The target is adenylate kinase from Paenibacillus alvei: MKKLLFVGGVHGVGKTHVCESISKKFNIPTYSASSLISSRKKEMFSKNKRVSDIDHNQDLLIDALSQLGLEENYYLLEGHFCLLNKVGEITRVPKETFFKLSPEVIIVLTDRVEAISHRLKNRDDTHYDLVFLDEFQHEEISYAKEIAELLKIPYYEYNYTVSKGLFEKQIGDHLNK

The starting design is a 67-residue minibinder: MTIKEYLEKVKGMSFKEAYEYLKKRLPSRVFFKLSVRRENNGGIDDEDEVDVEDLEEFLESYSEEES

Co-folded model of the target and the binder:
């Protein structure tokens, strides 16, 4: 097991804000999977700039993490269990990615889809389909539970609006093991 | 505007420029998914030239406005 705390949840649920708050509070580093992939592609001068190539992008994530040298310290990685493929369909990230990541715990942030949509509207000035967001969140949660079961690690689910303080306590308790 | 016309307009633009152009012109439902995929999947710098083939494939999946 690596000292990785994997934080999932759909786009707009508040993962970055929460991870940054936890990072500051407990003095542990936090990283974004999408940012690491983007930086790694740039570093390699990669010709493959396809957003839709989920499998290749996950291989780049694993490589980027190996270069950070984090094996002895706790860190947060915010990411997704489900992404959109080349035609915009909800697609599960290959389970092999999570076996390679080897997280100590999986945490999924949730919220009411209306709250998520409101945050995205304020950020992007774009109308978001509540039915699609609901489907995306259900798939994210369902697959995250499946992965946690396969890896035999704890799974925690926190509602961002209601449970933020409980999440911080749970993380603190884990770090104090 | 057709998919082909959109692709010709954004050809050679950065990802930032192309996505701002499409945001103003695509239905919100379609653009929202494009934006979510770009942000979540990773592998893109705003300053890189947009991948027109990747856009074409995505937009063609949503060209069924007549269906």
């Amino acid at each position: 097991m690596k000292k990785l705390l994997f934080v999932g949840g759909v786009h707009g649920v508040g993962k970055t804000h929460v991870c940054e708050s936890i990072s500051k509070k407990f003095n542990i580093p936090t990283y974004s999977a999408s940012s690491l992939i983007s930086s790694r592609k740039k570093e390699m001068f990669s010709k493959n700039k396809r957003v839709s190539d989920i499998d290749h992008n996950q291989d780049l994530l694993i490589d980027a993490l190996s270069q950070l040298g984090l094996e002895e310290n706790y860190y947060l990685l915010e990411g997704h269990f489900c992404l959109l493929n080349k035609v915009g369909e909800i697609t599960r990230v290959p389970k092999e990615t999570f076996f390679k990541l080897s997280p100590e715990v999986i945490i999924v942030l949730t919220d009411r889809v209306e709250a998520i949509s409101h945050r995205l509207k304020n950020r992007d000035d774009t109308h978001y389909d509540l039915v699609f967001l609901d489907e995306f969140q259900h798939e994210e949660i369902s697959y995250a539970k499946e992965i946690a079961e396969l890896l035999k690690i704890p799974y925690y689910e926190y509602n961002y609006t209601v449970s933020k303080g409980l999440f911080e306590k749970q993380i603190g308790d884990h770090l104090n093991k | 505007m057709t998919i082909k016309e959109y692709l010709e307009k954004v050809k050679g633009m950065s990802f930032k420029e192309a996505y701002e152009y499409l945001k103003k012109r695509l239905p919100s439902r379609v653009f929202f998914k494009l934006s979510v995929r770009r942000e979540n999947n990773g592998g893109i710098d705003d300053e890189d030239e947009v991948d027109v083939e990747d856009l074409e494939e995505f937009l063609e999946s949503y060209s069924e406005e007549e269906s």

The site on the target includes His11, a strand and loop from Leu83 to Gly88, and a stretch from Arg123 to Phe136. The binder meets it mainly with its third and fourth helices. All structures and outcomes here are computed, with each substitution's effect inferred from a modelled interface rather than measured. Each mutant is built on the best design so far, which I call the reference.

We begin with F32M/R37I, in the binder's third helix. Phe32 rests against the target's Tyr128, Phe132 and Leu133, while Arg37 touches Val51 and Leu84 and hydrogen-bonds to the backbone of Asn85 and Lys86. My read of the prediction is a gain in affinity, so both substitutions enter the reference. Met32 contacts the target's Tyr128, Asp129 and Phe132, Ile37 lies along residues 84 to 86, and binder Ser35 gains a hydrogen bond to Tyr128. Flexible methionine may fit better among the rings, though this pair cannot apportion credit.

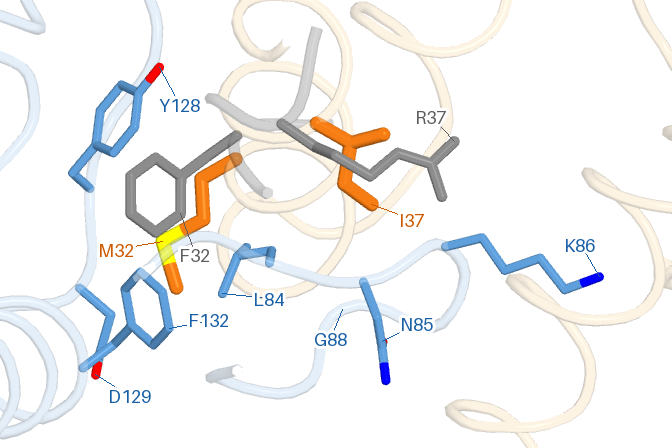
F32M/R37I near the target's Leu84, Lys86, Tyr128 and Phe132, with old side chains gray, new ones orange and target residues blue. Only one of the repeated predictions is pictured each time, with dashes for its possible hydrogen bonds; the discussion ignores those that don't recur across predictions.

M32F alone puts the ring back where methionine meets the target's Tyr128, Asp129 and Phe132. This mutant is predicted to lose a great deal of affinity. Phe32 reaches the target's Leu120 and Leu133, but binder Ser35 loses its bond to Tyr128. Alongside Ile37, then, methionine matters, perhaps because a rigid ring seats the helix differently.

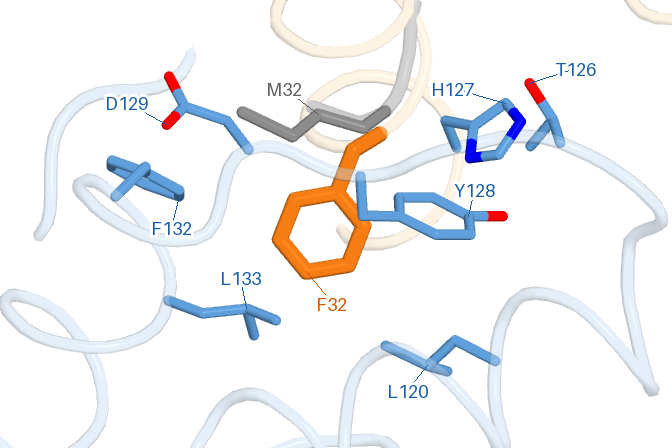
M32F with the target's Leu120, Tyr128, Phe132 and Leu133.

M32F/E39Y also replaces binder Glu39, which hydrogen-bonds to the target's His11 and forms a salt bridge with Arg123. Judged against the reference, the modelled hold is looser. Phe32 keeps methionine's partners, while Tyr39 only leans on Arg123. Since M32F alone fares even worse, we cannot blame the tyrosine.

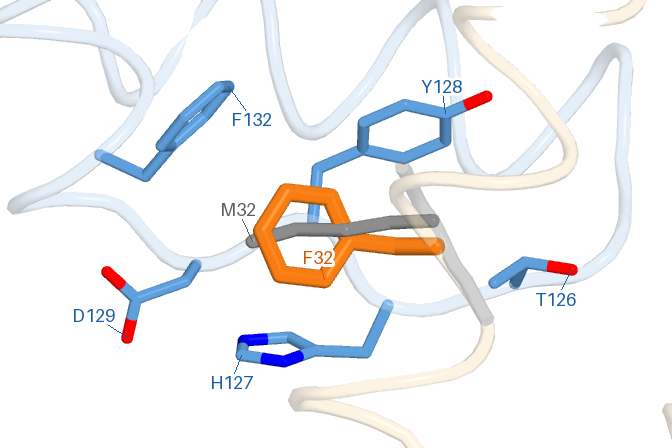
M32F from the double mutant, with the target's Tyr128, Asp129 and Phe132.

D54E/Y62F takes us to the binder's fourth helix. Asp54 pairs with the target's Lys86, and Tyr62 hydrogen-bonds to the backbone of Val87 and Gly88. With these substitutions in place, the binder is expected to bind much worse. No reliable complex emerges. The longer acid or the missing hydroxyl could be responsible.

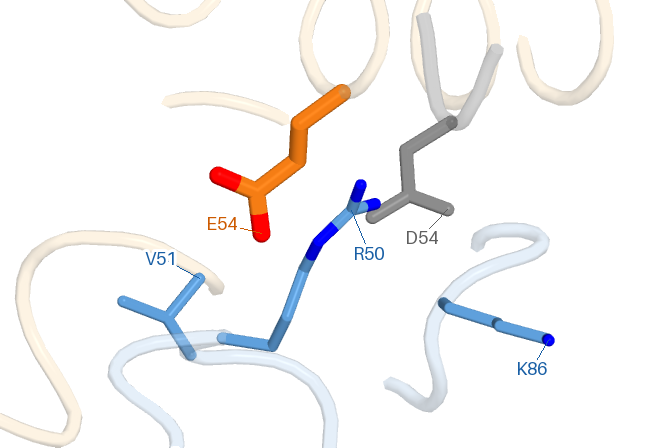
D54E with the target's Arg50, Val51 and Lys86.

K33A shortens a third-helix lysine lying against the target's Leu84 and Phe132. Here I read a large predicted loss in affinity. The model cannot place the binder with confidence, which suggests that lysine's long hydrocarbon stem fills space a methyl group cannot.

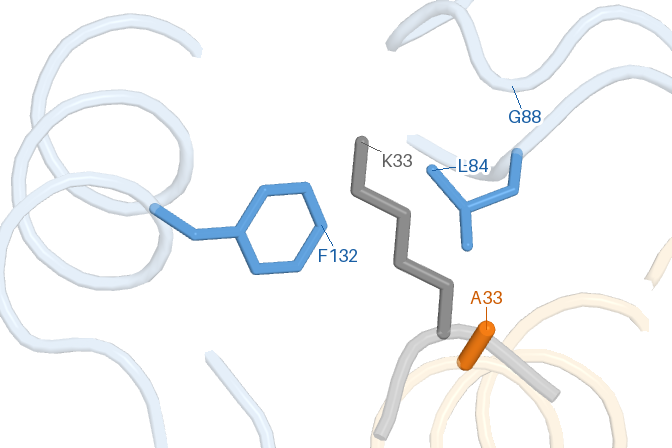
K33A with the target's Leu84, Gly88 and Phe132.

V36E changes the binder valine nestled among the target's His11, Leu84 and Phe136. The mutant is predicted to give up much of its affinity. Its placement is again uncertain, probably because burying a carboxylate in this largely nonpolar patch is costly.

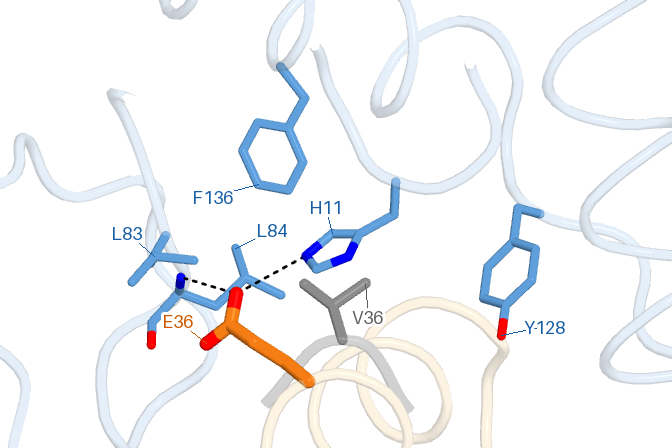
V36E with the target's His11, Leu84 and Phe136.

F58L alters a fourth-helix ring that sits against the target's Val87. Beside the reference, its computed grip is far looser. Leu58 still touches Val87, so the contacts hardly explain this. The larger ring may help brace the binder's helices.

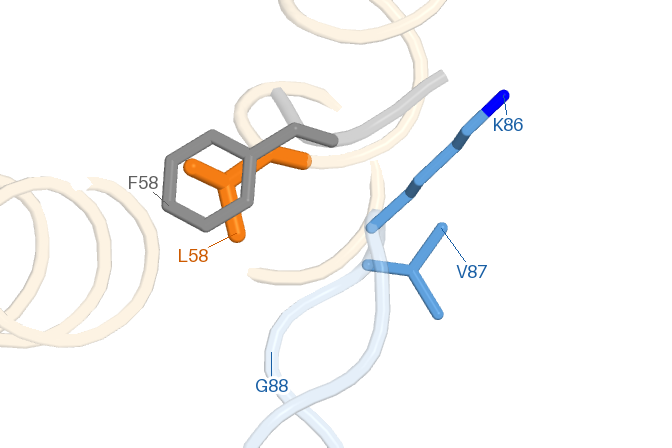
F58L with the target's Lys86, Val87 and Gly88.

K33M/N41G replaces the binder lysine beside the target's Leu84 and Phe132, along with Asn41, which just grazes Ser34, Ile37, Ser38 and Asn57 of the target. With this pair, predicted binding is much worse. There is no trustworthy arrangement to inspect. Methionine gives up a charge and glycine can loosen a helix, and either might be the cause.

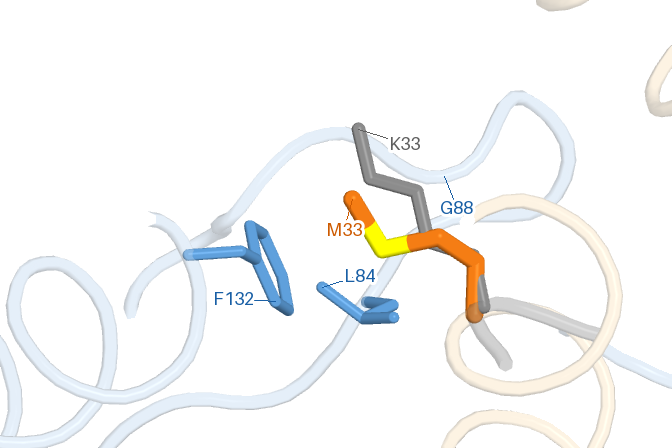
K33M with the target's Leu84, Gly88 and Phe132.

S61V removes a fourth-helix hydroxyl that hydrogen-bonds to the backbone of the target's Val87. My reading is a predicted loss in affinity. Val61 still contacts Val87, but a branched, nonpolar side chain may suit this backbone edge less well than a small polar one.

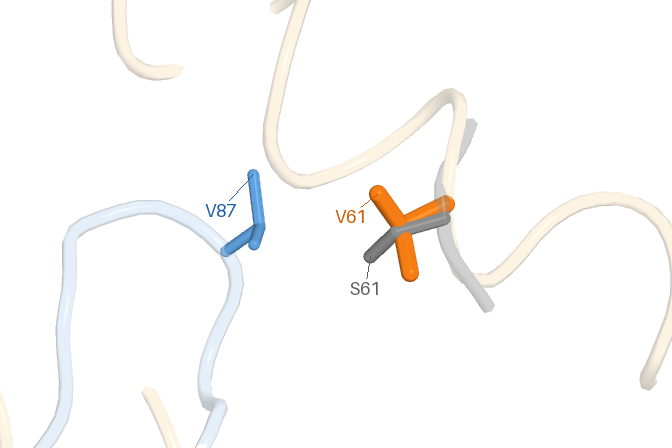
S61V with the target's Val87.

K24H/E57L changes binder Lys24, which has no consistent partner, and Glu57, which lies against the target's Val87. The mutant is expected to keep about the same affinity, and the reference stays. His24 brushes the target's Asp125 and Leu57 only skims Val87, so both positions seem peripheral.

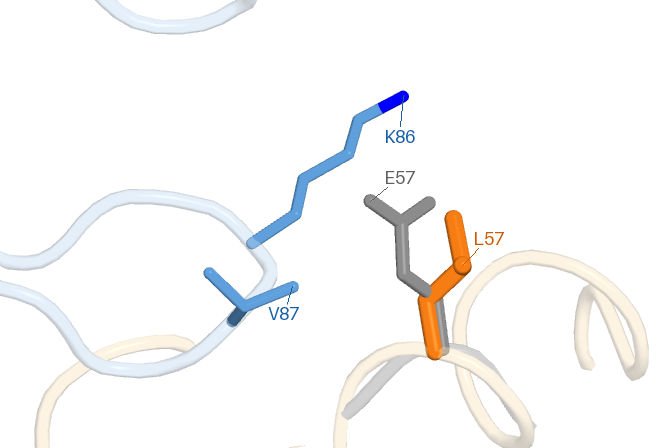
E57L with the target's Lys86 and Val87.

N40Q lengthens a third-helix amide that hydrogen-bonds to the backbone of the target's Leu84. Judged against the reference, the modelled hold is firmer, and Gln40 is carried forward. It keeps the bond and now nestles against Leu83 and Leu84, while binder Asn41 gains a hydrogen bond to the target's Asn57. The extra methylene apparently adds packing without sacrificing the polar anchor.

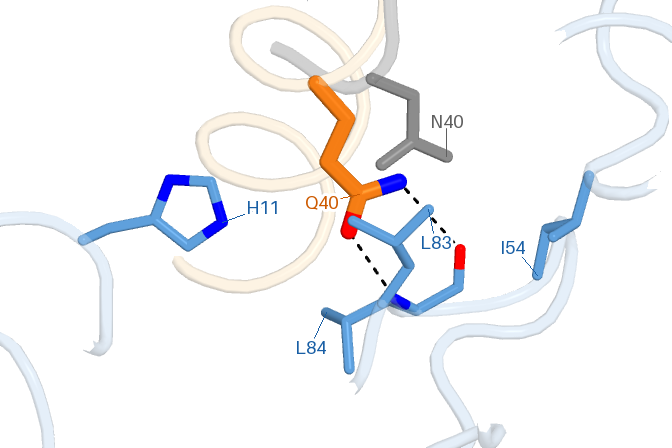
N40Q with the target's His11, Leu83 and Leu84.

K33V/E39L replaces binder Lys33, now touching the target's Leu84, Gly88 and Phe132, and Glu39, the partner of His11 and Arg123. With both in place, the binder is predicted to bind far worse. Val33 scarcely reaches Leu84 and Gly88, and Leu39 touches His11 but loses the hydrogen bond and salt bridge. Either loss could matter.

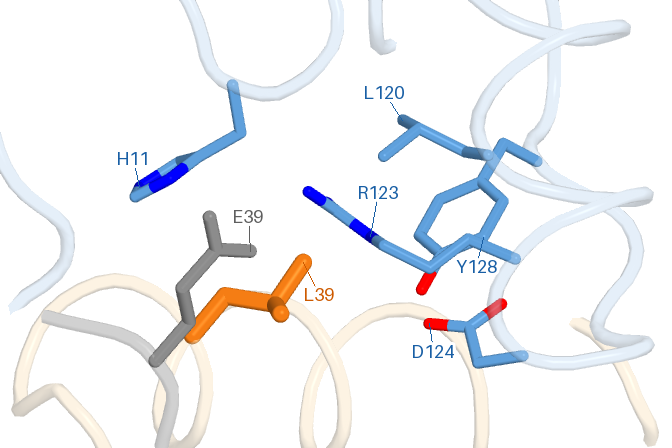
E39L with the target's His11, Arg123 and Asp124.

F15L/D51T changes a second-helix residue and a loop residue of the binder, both in faint contact with the target's Arg50. I read this as a large drop in predicted affinity. Neither new residue reliably meets the target, and binder Ile37 and Ile44 lose contacts. Such slight direct changes explain little, so I suspect an effect on the binder's own shape.

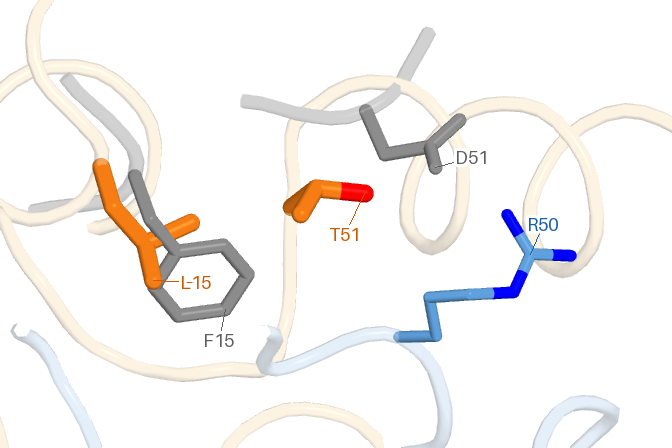
F15L/D51T with the target's Arg50.

V36I/E66L enlarges the binder valine against the target's His11 and Leu84, and replaces a glutamate near the binder's C-terminus that has no regular partner. The mutant is predicted to gain affinity, and both substitutions join the reference. Ile36 adds contacts with the target's Tyr128, Phe132 and Phe136, while Leu66 stays out of the interface. Better filling of this aromatic patch is the likely reason, though V36I is not tested alone. Binder Ser61 loses its hydrogen bond, so that bond appears dispensable.

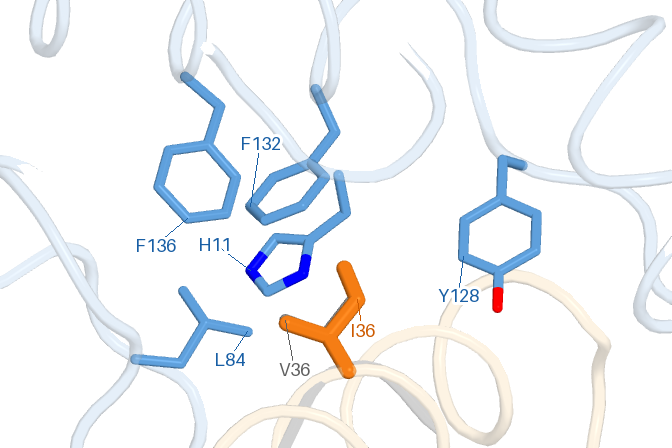
V36I with the target's His11, Leu84, Tyr128, Phe132 and Phe136.

M32F/S61D replaces the binder methionine at the target's Tyr128, Asp129 and Phe132, and the serine touching Val87. Compared with the reference, the computed hold is much looser. Phe32 keeps the same neighbours, while Asp61 lands near the target's Glu89. Repulsion between the acids may contribute, but M32F was already costly by itself.

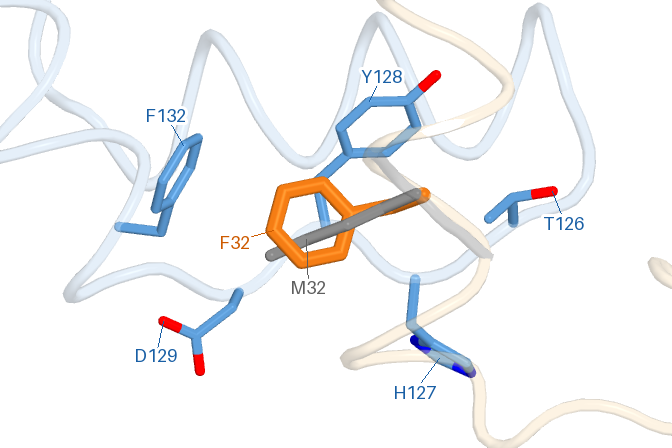
M32F from this pair, with the target's Tyr128, Asp129 and Phe132.

E57K reverses the charge of a binder glutamate that now forms a salt bridge with the target's Lys86 and touches Val87. With lysine in place, expected binding is about the same, and we keep Glu57. The bridge disappears and Lys57 only grazes Val87, suggesting that this ion pair contributes little.

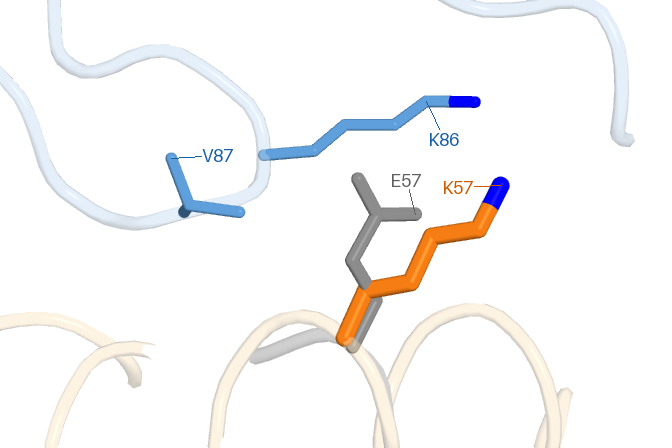
E57K with the target's Lys86 and Val87.

Q40E puts a charge on the binder glutamine that contacts the target's His11, Leu83 and Leu84 and bonds to the Leu84 backbone. My read is no real difference in predicted affinity, so Gln40 stays. Glu40 preserves those contacts and adds a hydrogen bond to His11. Length and hydrogen bonding seem to count for more than charge.

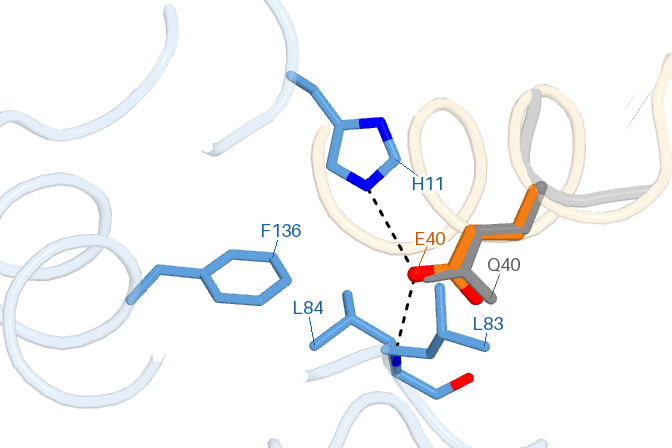
Q40E with the target's His11, Leu83 and Leu84.

Q40F puts a ring in place of that same glutamine, beside the target's His11, Leu83 and Leu84. The mutant is predicted to lose affinity heavily. Phe40 reaches the target's Val10, His80 and Phe136 but cannot make the backbone bond, and binder Lys33 loses touch with Leu84 and Gly88. The bulk probably displaces the helix.

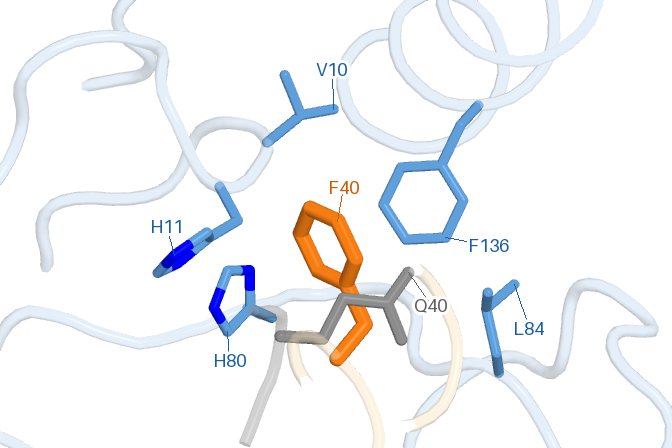
Q40F with the target's Val10, His11, His80, Leu84 and Phe136, with the old binder laid onto the new pose.

The best design overall carries F32M/V36I/R37I/N40Q/E66L. Its interface is confidently modelled, and it is predicted to bind far better than the start.

Here is its sequence: MTIKEYLEKVKGMSFKEAYEYLKKRLPSRVFMKLSIIREQNGGIDDEDEVDVEDLEEFLESYSEELS

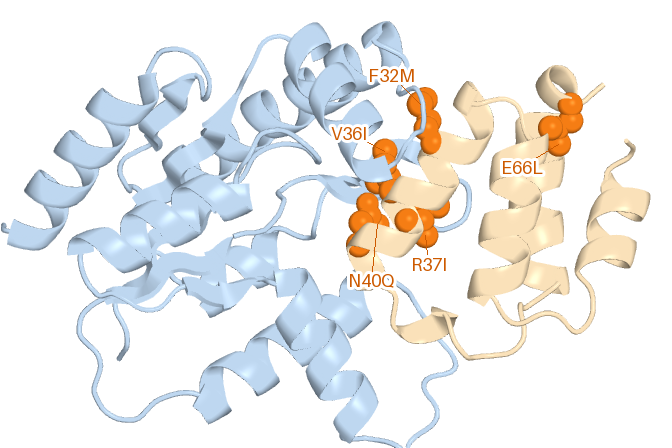
The whole final complex, with the target pale blue, the binder pale orange and side chains that differ from the start as orange spheres.

So what does this target want? The predictions favor a third helix that lays nonpolar side chains across the target's Leu84, Tyr128, Phe132 and Phe136. On the binder, that means flexible methionine at 32, long lysine at 33 and isoleucine at 36, with Ile37 alongside, although both isoleucines arrived with other substitutions. Position 40 suits glutamine or glutamate, which can pack while bonding to the target's Leu84 backbone. Binder Glu39 links to the target's His11 and Arg123, but its separate worth is untested.

In the binder's fourth helix, the predictions favor an aromatic ring at 58 and serine at 61 against the target's Val87. They also favor keeping the binder pairs Asp54 with Tyr62 and Phe15 with Asp51, while position 57 tolerates even a reversed charge. They argue against phenylalanine at 32 or 40, alanine at 33, an acid at 36, leucine at 58 and valine at 61. Touching more of the target is not enough, since added bulk appears to help only when it leaves the neighbouring anchors in place.